Q: What chemical problem does this site pose for a binder?

A: The target, sarcosine oxidase subunit gamma from Rhodobacterales, offers a mostly helical surface where methionine, leucine and valine lie among charged and amide side chains. A binder has to cover the greasy patches while giving their polar neighbours partners. The structures and binding outcomes discussed here are all computer predictions, not measurements.

Q: The target sequence is: MGNIKVNVVRKFKSDIEVKEHEDFGIISIRHKIKGSLSKKNLTDIIGSKLPKTNEILFLKKGCLAWMSNDEMWFIFSKSEPKKTINVLTNEIQMLNGLTVDISDSRIVFSLRGVLWRNVLAKGSPANLSDNSLKSGIIRRTRLGLVPVAIWCQDKENAFVICNRSVRDYVFNWLETASLRGSVPAFH

The starting design, a 69-residue minibinder, is: MKEKVEKLLERMAEYFKGNPEYYEKVKRAGKFYKKYLEEYGEDDEDFLELYLRFLKRFFRIMKREAERR

A model of the two together, with the target as the first chain:
Amino acid sequence: MGNIKVNVVRKFKSDIEVKEHEDFGIISIRHKIKGSLSKKNLTDIIGSKLPKTNEILFLKKGCLAWMSNDEMWFIFSKSEPKKTINVLTNEIQMLNGLTVDISDSRIVFSLRGVLWRNVLAKGSPANLSDNSLKSGIIRRTRLGLVPVAIWCQDKENAFVICNRSVRDYVFNWLETASLRGSVPAFH
Amino acid sequence: MKEKVEKLLERMAEYFKGNPEYYEKVKRAGKFYKKYLEEYGEDDEDFLELYLRFLKRFFRIMKREAERR
Repeated sequence: MGNIKVNVVRKFKSDIEVKEHEDFGIISIRHKIKGSLSKKNLTDIIGSKLPKTNEILFLKKGCLAWMSNDEMWFIFSKSEPKKTINVLTNEIQMLNGLTVDISDSRIVFSLRGVLWRNVLAKGSPANLSDNSLKSGIIRRTRLGLVPVAIWCQDKENAFVICNRSVRDYVFNWLETASLRGSVPAFH
Repeated sequence: MKEKVEKLLERMAEYFKGNPEYYEKVKRAGKFYKKYLEEYGEDDEDFLELYLRFLKRFFRIMKREAERR
């Protein structure tokens, strides 16, 4: 029964090492909808404080990312038991929170290496400096022509999330941008 | 562990008997429990422990919210 596993993980190594992942799940949580979950109830359910503006919190079983004033994402490994995820989302829904599983609409890339900021700076207007995009910070921005979210894990590790529909564009952009002296281009 | 979950659901239902909003929430929790039992099996101790912890937290939260109106 092993062919459920994804064999489409793409990777390359140049100035940085980039891996394309399909083993992440993402639950979108909206908690300020009319009649919504109080902050205290939501922290009780999640077992963690909530992320502040542009914050991503690293938890034992995943991370909790601020996306907007009324939306956060719980990002987790798909190795997490489905029953655990189902009970969590049920708890939130039962208390009038809104959850949506958006795992199938997003692709996560991991970027490893001390030069990840230099690579991303070739095509993102965001301030990616150590003072602005430091560990625990997430930014929504663009990478070339497409919207992405970028977060810093530490000095050598960052992540990029994009819509599934643009996964090939982002992968090719990262590959080209990782080559010394290159500028990503079509063809 | 199944007995503990079902006993807690009964206590929650009795507690909210006179409060239709929260009584309906308890009924939905009972329906999800039965659905997951059918899916995971009645001897799935990991699920039963997870669900018991959920129900204890849910009961505590609902009592707090119901008292504040």

How do they meet?

A: The binder's helix 2 lies against target Asn86, Asn90 and Met94. Its helix 3 runs from target Lys83 past Val87 and Glu91 to Asn41 and Asp44. Each trial makes replacements in the working design, the best binder so far, and is compared with it.

Q: What happens in the first trial, with p.Tyr40Val, p.Tyr51Trp and p.Glu65Gly?

A: The variant ranks far lower. Binder Tyr40 rests on target Lys83 and hydrogen-bonds to Asn86, while binder Glu65 bonds to target Asn41. Neither valine nor glycine has a side chain that can supply such bonds. Tyr51 only grazes the target. The model cannot place the variant reliably, so its contacts are unknown.

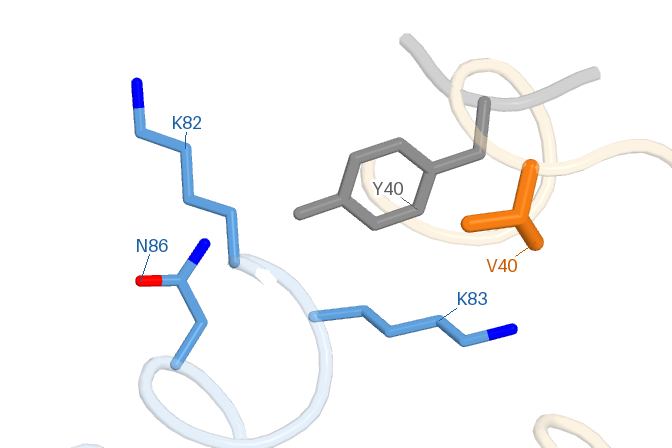
Replacement p.Tyr40Val near target Lys82, Lys83 and Asn86, with the old side chain gray, the new one orange and target residues blue. In every panel, a dashed line is a polar contact in that particular model; the text follows the consensus of the predictions, so the two can differ.

Q: What about p.Phe32Arg, p.Tyr36Leu and p.Leu50Ala?

A: They are predicted to weaken binding. Binder Phe32 covers target Asn90 and Met94, binder Tyr36 meets target Asn86, and binder Leu50 covers target Lys83, Thr84 and Val87. A charge and smaller side chains plausibly erode this packing, though no dependable pose emerges.

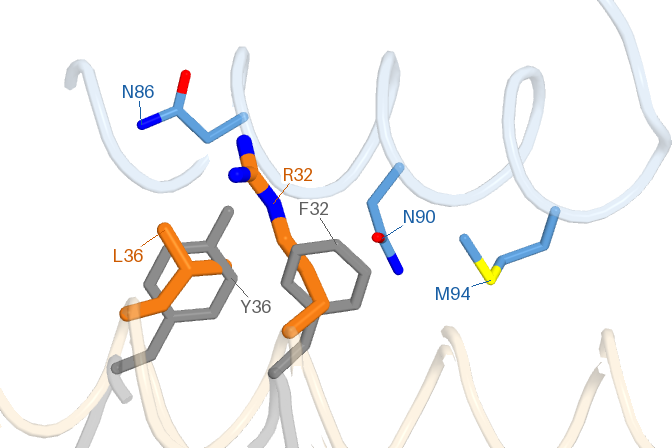
Replacements p.Phe32Arg and p.Tyr36Leu beside target Asn86, Asn90 and Met94.

Q: And p.Phe32Leu, p.Asp44Gly and p.Phe47Pro?

A: Predicted affinity is lower. Glycine cannot keep binder Asp44's salt bridge to target Lys83, leucine offers less surface than Phe32, and proline may disturb helix 3. With the variant's position uncertain, these remain possibilities.

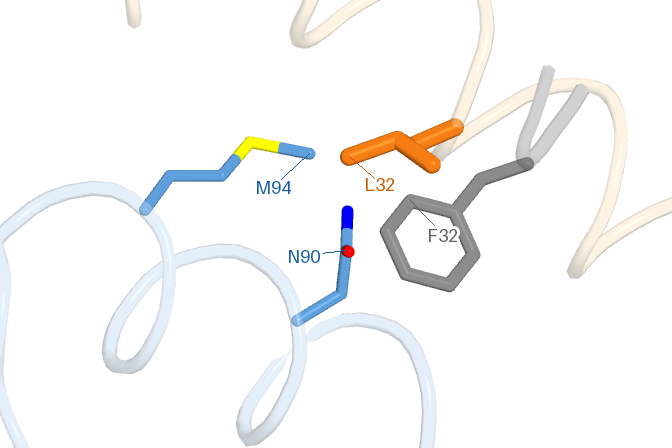
Replacement p.Phe32Leu beside target Asn90 and Met94.

Q: How do p.Ala29Arg and p.Tyr36Trp fare?

A: This variant is less likely to bind, by the model. Both side chains grow, where binder Ala29 brushes target Met94 and binder Tyr36 lies on target Asn86. Crowding is conceivable, but there is no trustworthy pose to show it.

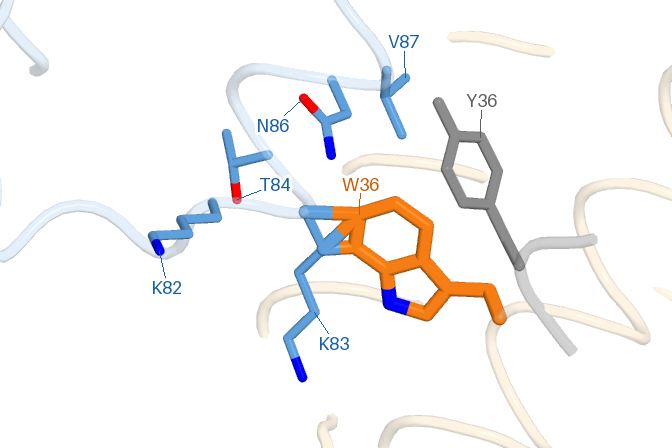
Replacement p.Tyr36Trp near target Lys83, Asn86 and Val87.

Q: What follows from p.Tyr40Ile, p.Arg64Trp and p.Glu65Lys?

A: They are predicted to impair binding severely. Binder Arg64, although close to the like charge of target Lys40, bonds to target Asn41 and pairs with target Asp44. Tryptophan lacks that charge, isoleucine lacks Tyr40's hydroxyl, and lysine reverses Glu65's charge. No arrangement is convincingly predicted.

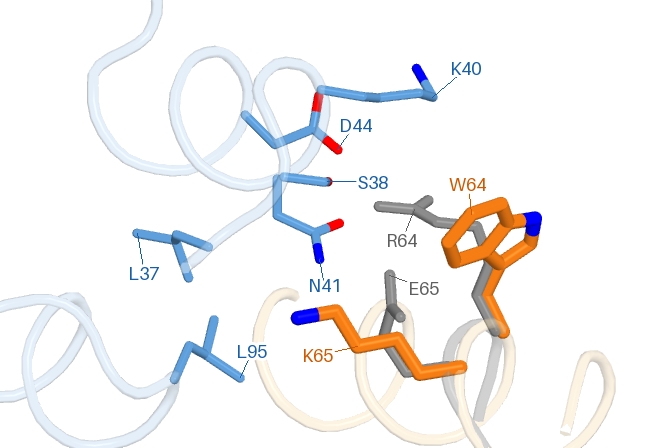
Replacements p.Arg64Trp and p.Glu65Lys, laid onto the earlier pose near target Lys40, Asn41 and Asp44.

Q: What do p.Ala29Gln, p.Asp46Glu and p.Phe54Ser do?

A: The variant ranks far higher and becomes the working design. Binder Gln29 packs against target Met94, which alanine hardly reached. The longer Glu46 forms a salt bridge with target Lys83. Binder Phe54 lay over target Val87 and Glu91, whereas Ser54 hydrogen-bonds to Glu91, plausibly suiting a carboxylate better than a ring does.

Nearby packing shifts too: binder Phe32 trades target Met94 for Val87, and binder Ile61 trades target Leu95 for Ile45. No single replacement can claim the gain.

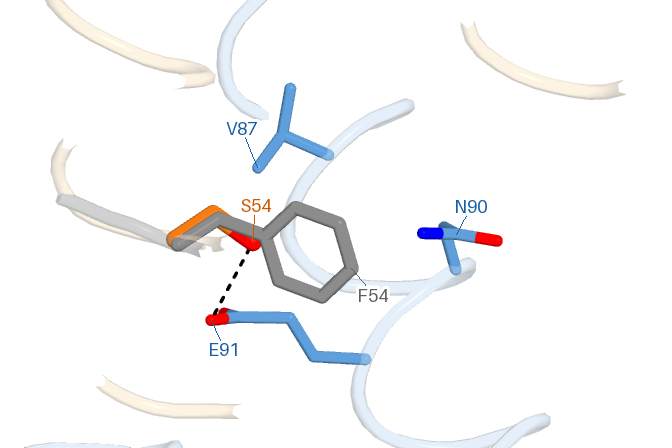
Replacement p.Phe54Ser beside target Val87, Asn90 and Glu91.

Q: From there, what about p.Phe32Ala, p.Arg60His and p.Ile61Lys?

A: Predicted affinity is much lower. Alanine removes the ring covering target Asn86, Val87 and Asn90, and histidine is unlikely to keep binder Arg60's salt bridge with target Asp44. Lysine brings charge where binder Ile61 meets target Asn41 and Ile45. The new contacts cannot be determined.

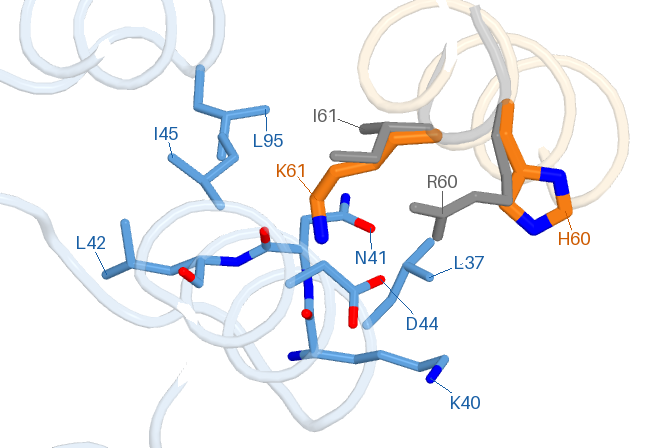
Replacements p.Ile61Lys and p.Arg60His, laid onto the earlier pose near target Asn41, Asp44 and Ile45.

Q: And p.Leu50Phe, p.Arg57Trp and p.Arg64Pro?

A: By the model, binding is far less likely. Binder Arg57 and Arg64 pair with target Glu91 and Asp44, respectively, and both charges disappear. Proline may also bend helix 3, while phenylalanine adds bulk by target Lys83. The binder finds no clear placement.

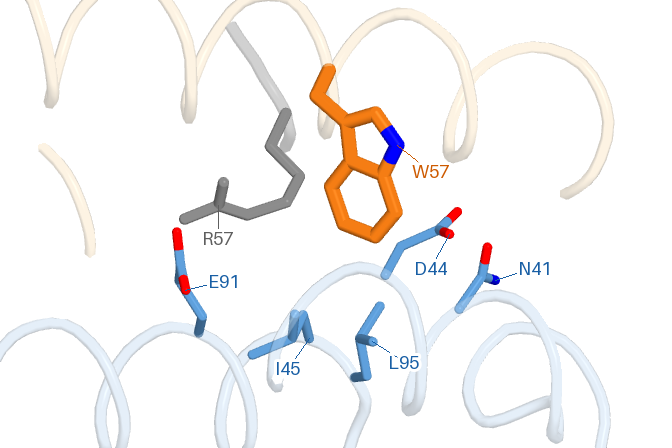
Replacement p.Arg57Trp near target Asp44, Ile45 and Glu91.

Q: What comes of p.Arg28Phe, p.Arg57His and p.Arg64Glu?

A: They are predicted to weaken binding greatly. Binder Arg28 lies along target Met94, and the other arginines serve the target's acids. Histidine is short and mostly neutral, and Glu64 could repel target Asp44, although the pose is too uncertain to tell.

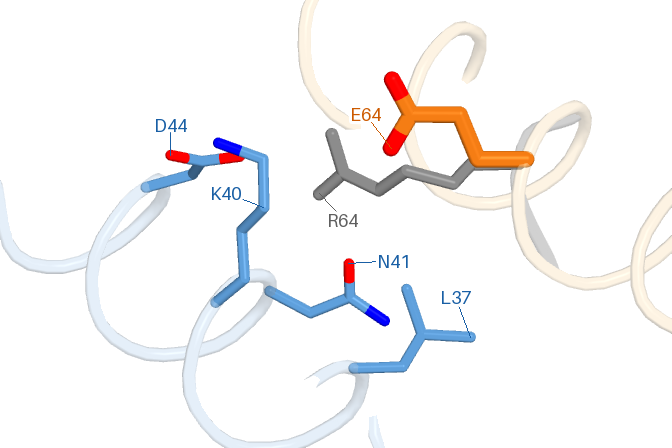
Replacement p.Arg64Glu, laid onto the earlier pose near target Lys40, Asn41 and Asp44.

Q: How about p.Phe32Arg, p.Tyr40Ser and p.Ile61Arg?

A: This combination ranks far lower. Charges replace nonpolar packing at binder positions 32 and 61. Serine retains a hydroxyl, but probably lacks Tyr40's reach to target Asn86. No credible complex is available to check this.

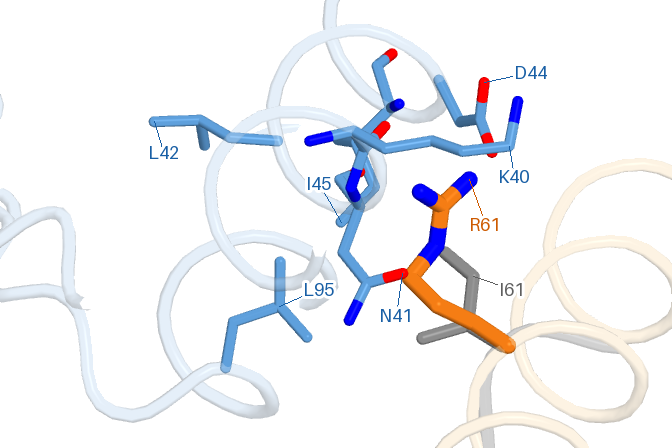
Replacement p.Ile61Arg, laid onto the earlier pose near target Asn41, Ile45 and Leu95.

Q: What is the effect of p.Glu46Lys and p.Glu65Arg?

A: They are predicted to impair binding. Binder Glu46's salt bridge to target Lys83 goes, and Lys46 finds no lasting partner, perhaps because like charges repel. Binder Arg65 gives up glutamate's bond to target Asn41 for one to the backbone of target Gly35. Binder Tyr40 also loses its bond to target Asn86, and gains elsewhere apparently do not compensate.

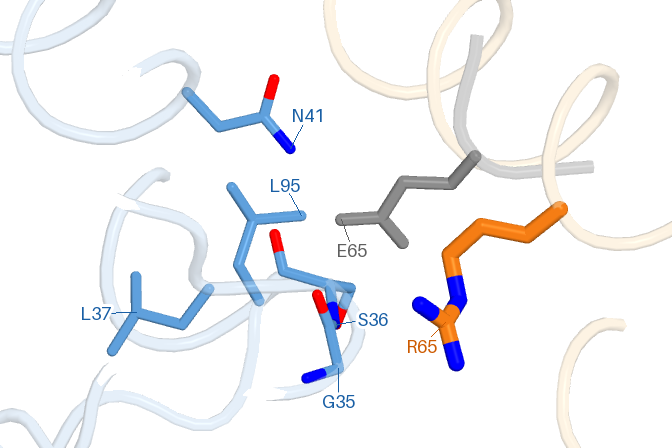
Replacement p.Glu65Arg near target Gly35, Ser36 and Asn41.

Q: And p.Lys25Glu with p.Arg28Phe?

A: Predicted affinity is far lower. Binder Lys25 donates a hydrogen bond to target Met94's backbone, which a glutamate carboxylate cannot do, and a rigid ring replaces the flexible Arg28 against that methionine. The variant's pose is unresolved, and either change could matter.

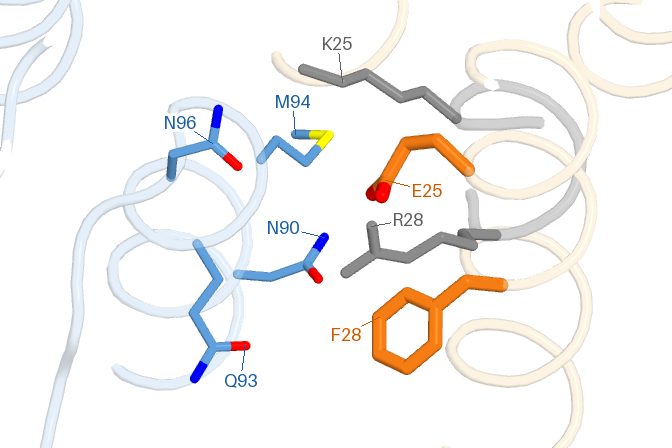
Replacements p.Lys25Glu and p.Arg28Phe near target Met94 and Asn96.

Q: What about p.Arg28Asn, p.Phe32Ile and p.Asp44Pro?

A: The design is much less likely to bind, by the model. Binder Asn28 loses arginine's hold on target Met94. Binder Ile32 keeps target Asn90 but not Asn86 or Val87, and binder Pro44 forfeits the salt bridge to target Lys83. The interface seems to thin in several places.

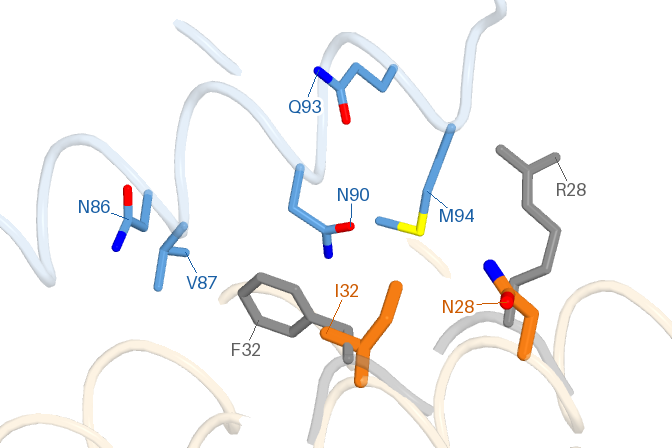
Replacements p.Phe32Ile and p.Arg28Asn near target Val87, Asn90 and Met94.

Q: How do p.Asp44Tyr, p.Arg57Phe and p.Glu65Ile compare?

A: They rank far lower. Uncharged side chains replace the binder's partners for target Lys83, Glu91 and Asn41. Added greasy surface is probably a poor substitute for those polar pairings, though the model settles on no pose.

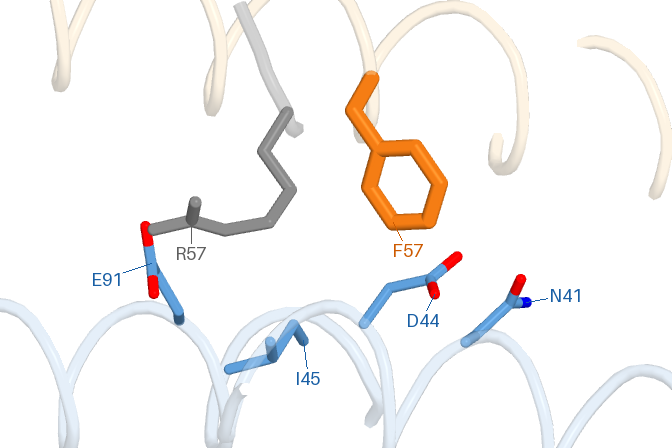
Replacement p.Arg57Phe near target Asp44, Ile45 and Glu91.

Q: What happens with p.Gln29Met and p.Glu46Ser?

A: Predicted affinity is essentially unchanged, so the working design stays. Binder Met29 packs against target Met94 as glutamine does, and Ser46 swaps the salt bridge to target Lys83 for a hydrogen bond. Binder Phe58 gains packing as well. Both positions appear to have some latitude, unless the effects cancel.

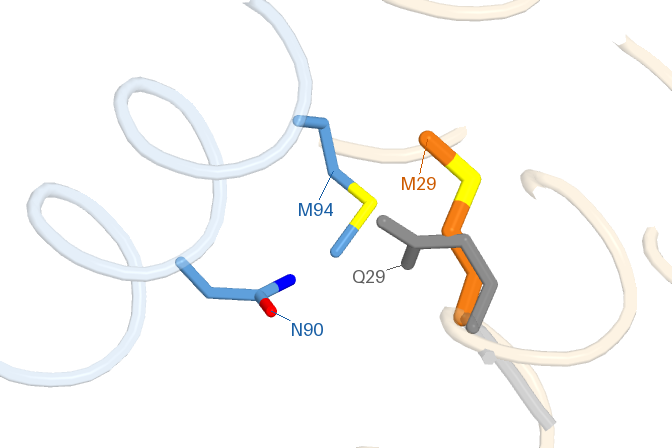
Replacement p.Gln29Met beside target Asn90 and Met94.

Q: And p.Tyr36Arg with p.Phe58Leu?

A: These are predicted to improve binding, and both enter the working design. Binder Phe58 meets target Met94, whereas Leu58 nestles against Glu91, Met94 and Leu95. Binder Arg36 only skims target Asn86, where tyrosine packed, and some contacts elsewhere fade. A better leucine fit is a reasonable inference, but neither replacement is tested alone.

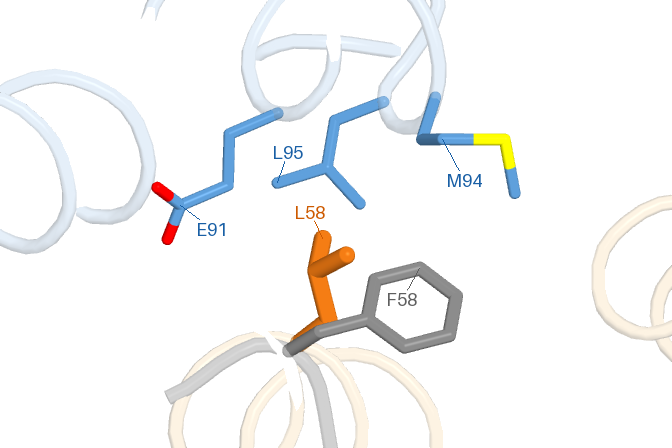
Replacement p.Phe58Leu beside target Glu91, Met94 and Leu95.

Q: What do p.Phe32Arg and p.Ile61Arg do to that design?

A: They are predicted to weaken binding sharply. Binder Phe32 now rests on target Asn90, and binder Ile61 on target Asn41 and Leu95. Burying charges there is probably costly, but the variant cannot be positioned with confidence.

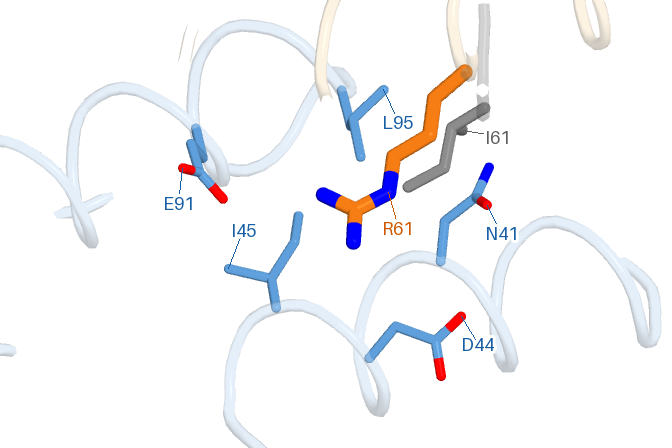
Replacement p.Ile61Arg near target Asn41, Ile45 and Leu95.

Q: What about p.Lys25His and p.Ile61Met?

A: The variant ranks lower. Binder His25 still touches target Met94 but loses lysine's hydrogen bonds to that residue's backbone and to target Asn96. Binder Met61 keeps target Asn41 while exchanging Leu95 for Ile45. The lost bonds, the altered packing or both may be responsible.

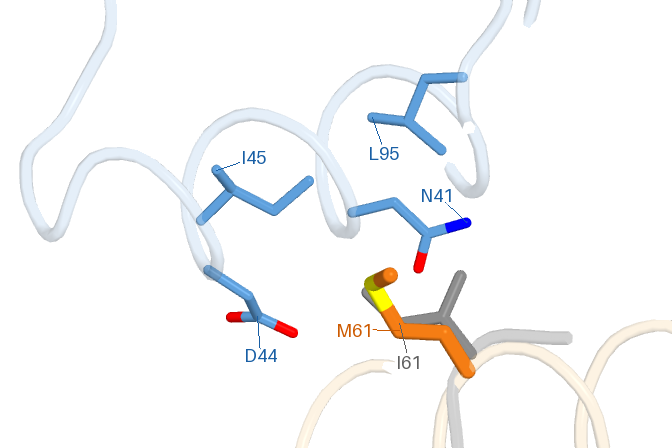
Replacement p.Ile61Met near target Asn41, Ile45 and Leu95.

Q: Which design is best overall?

A: The one carrying p.Ala29Gln, p.Tyr36Arg, p.Asp46Glu, p.Phe54Ser and p.Phe58Leu. It ranks far higher than the start, and its interface is confidently predicted.

Its sequence is: MKEKVEKLLERMAEYFKGNPEYYEKVKRQGKFYKKRLEEYGEDDEEFLELYLRSLKRLFRIMKREAERR

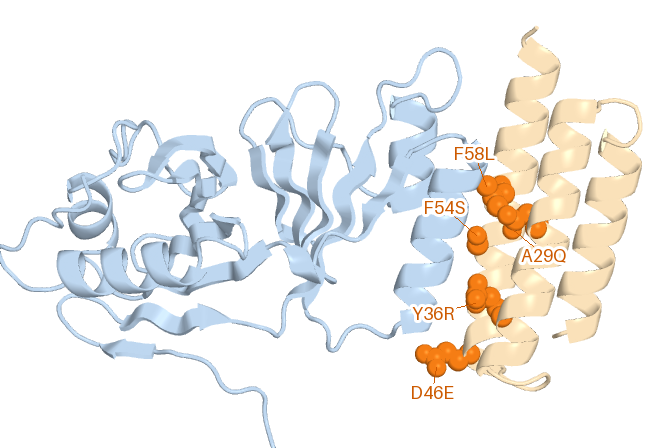
The final complex, with the target pale blue, the binder pale orange and side chains that differ from the start as orange spheres.

Q: What does this target want from a binder?

A: The predictions favor compact nonpolar packing bordered by matched polar groups. Binder Leu58 and Ile61 cover target Leu95, with Leu58, Arg28 and Gln29 surrounding target Met94. Binder Phe47 and Leu50 cover target Val87, and binder Phe32 lies on target Asn90.

Around that packing, they favor acids or hydrogen-bonding groups facing target Lys83, as binder Asp44 and Glu46 do. Target Glu91 is met by the binder's small Ser54 and positive Arg57, and target Asp44 by binder Arg64. Hydrogen bonds run from binder Lys25 to target Met94 and Asn96, from binder Tyr40 to target Asn86, and from binder Glu65 to target Asn41.

They disfavor charges at binder positions 32 and 61, aromatic rings in place of Arg57 or Arg64, and removing or reversing paired charges with no substitute bond. Because every trial combines replacements, these preferences are inferences from groups of changes.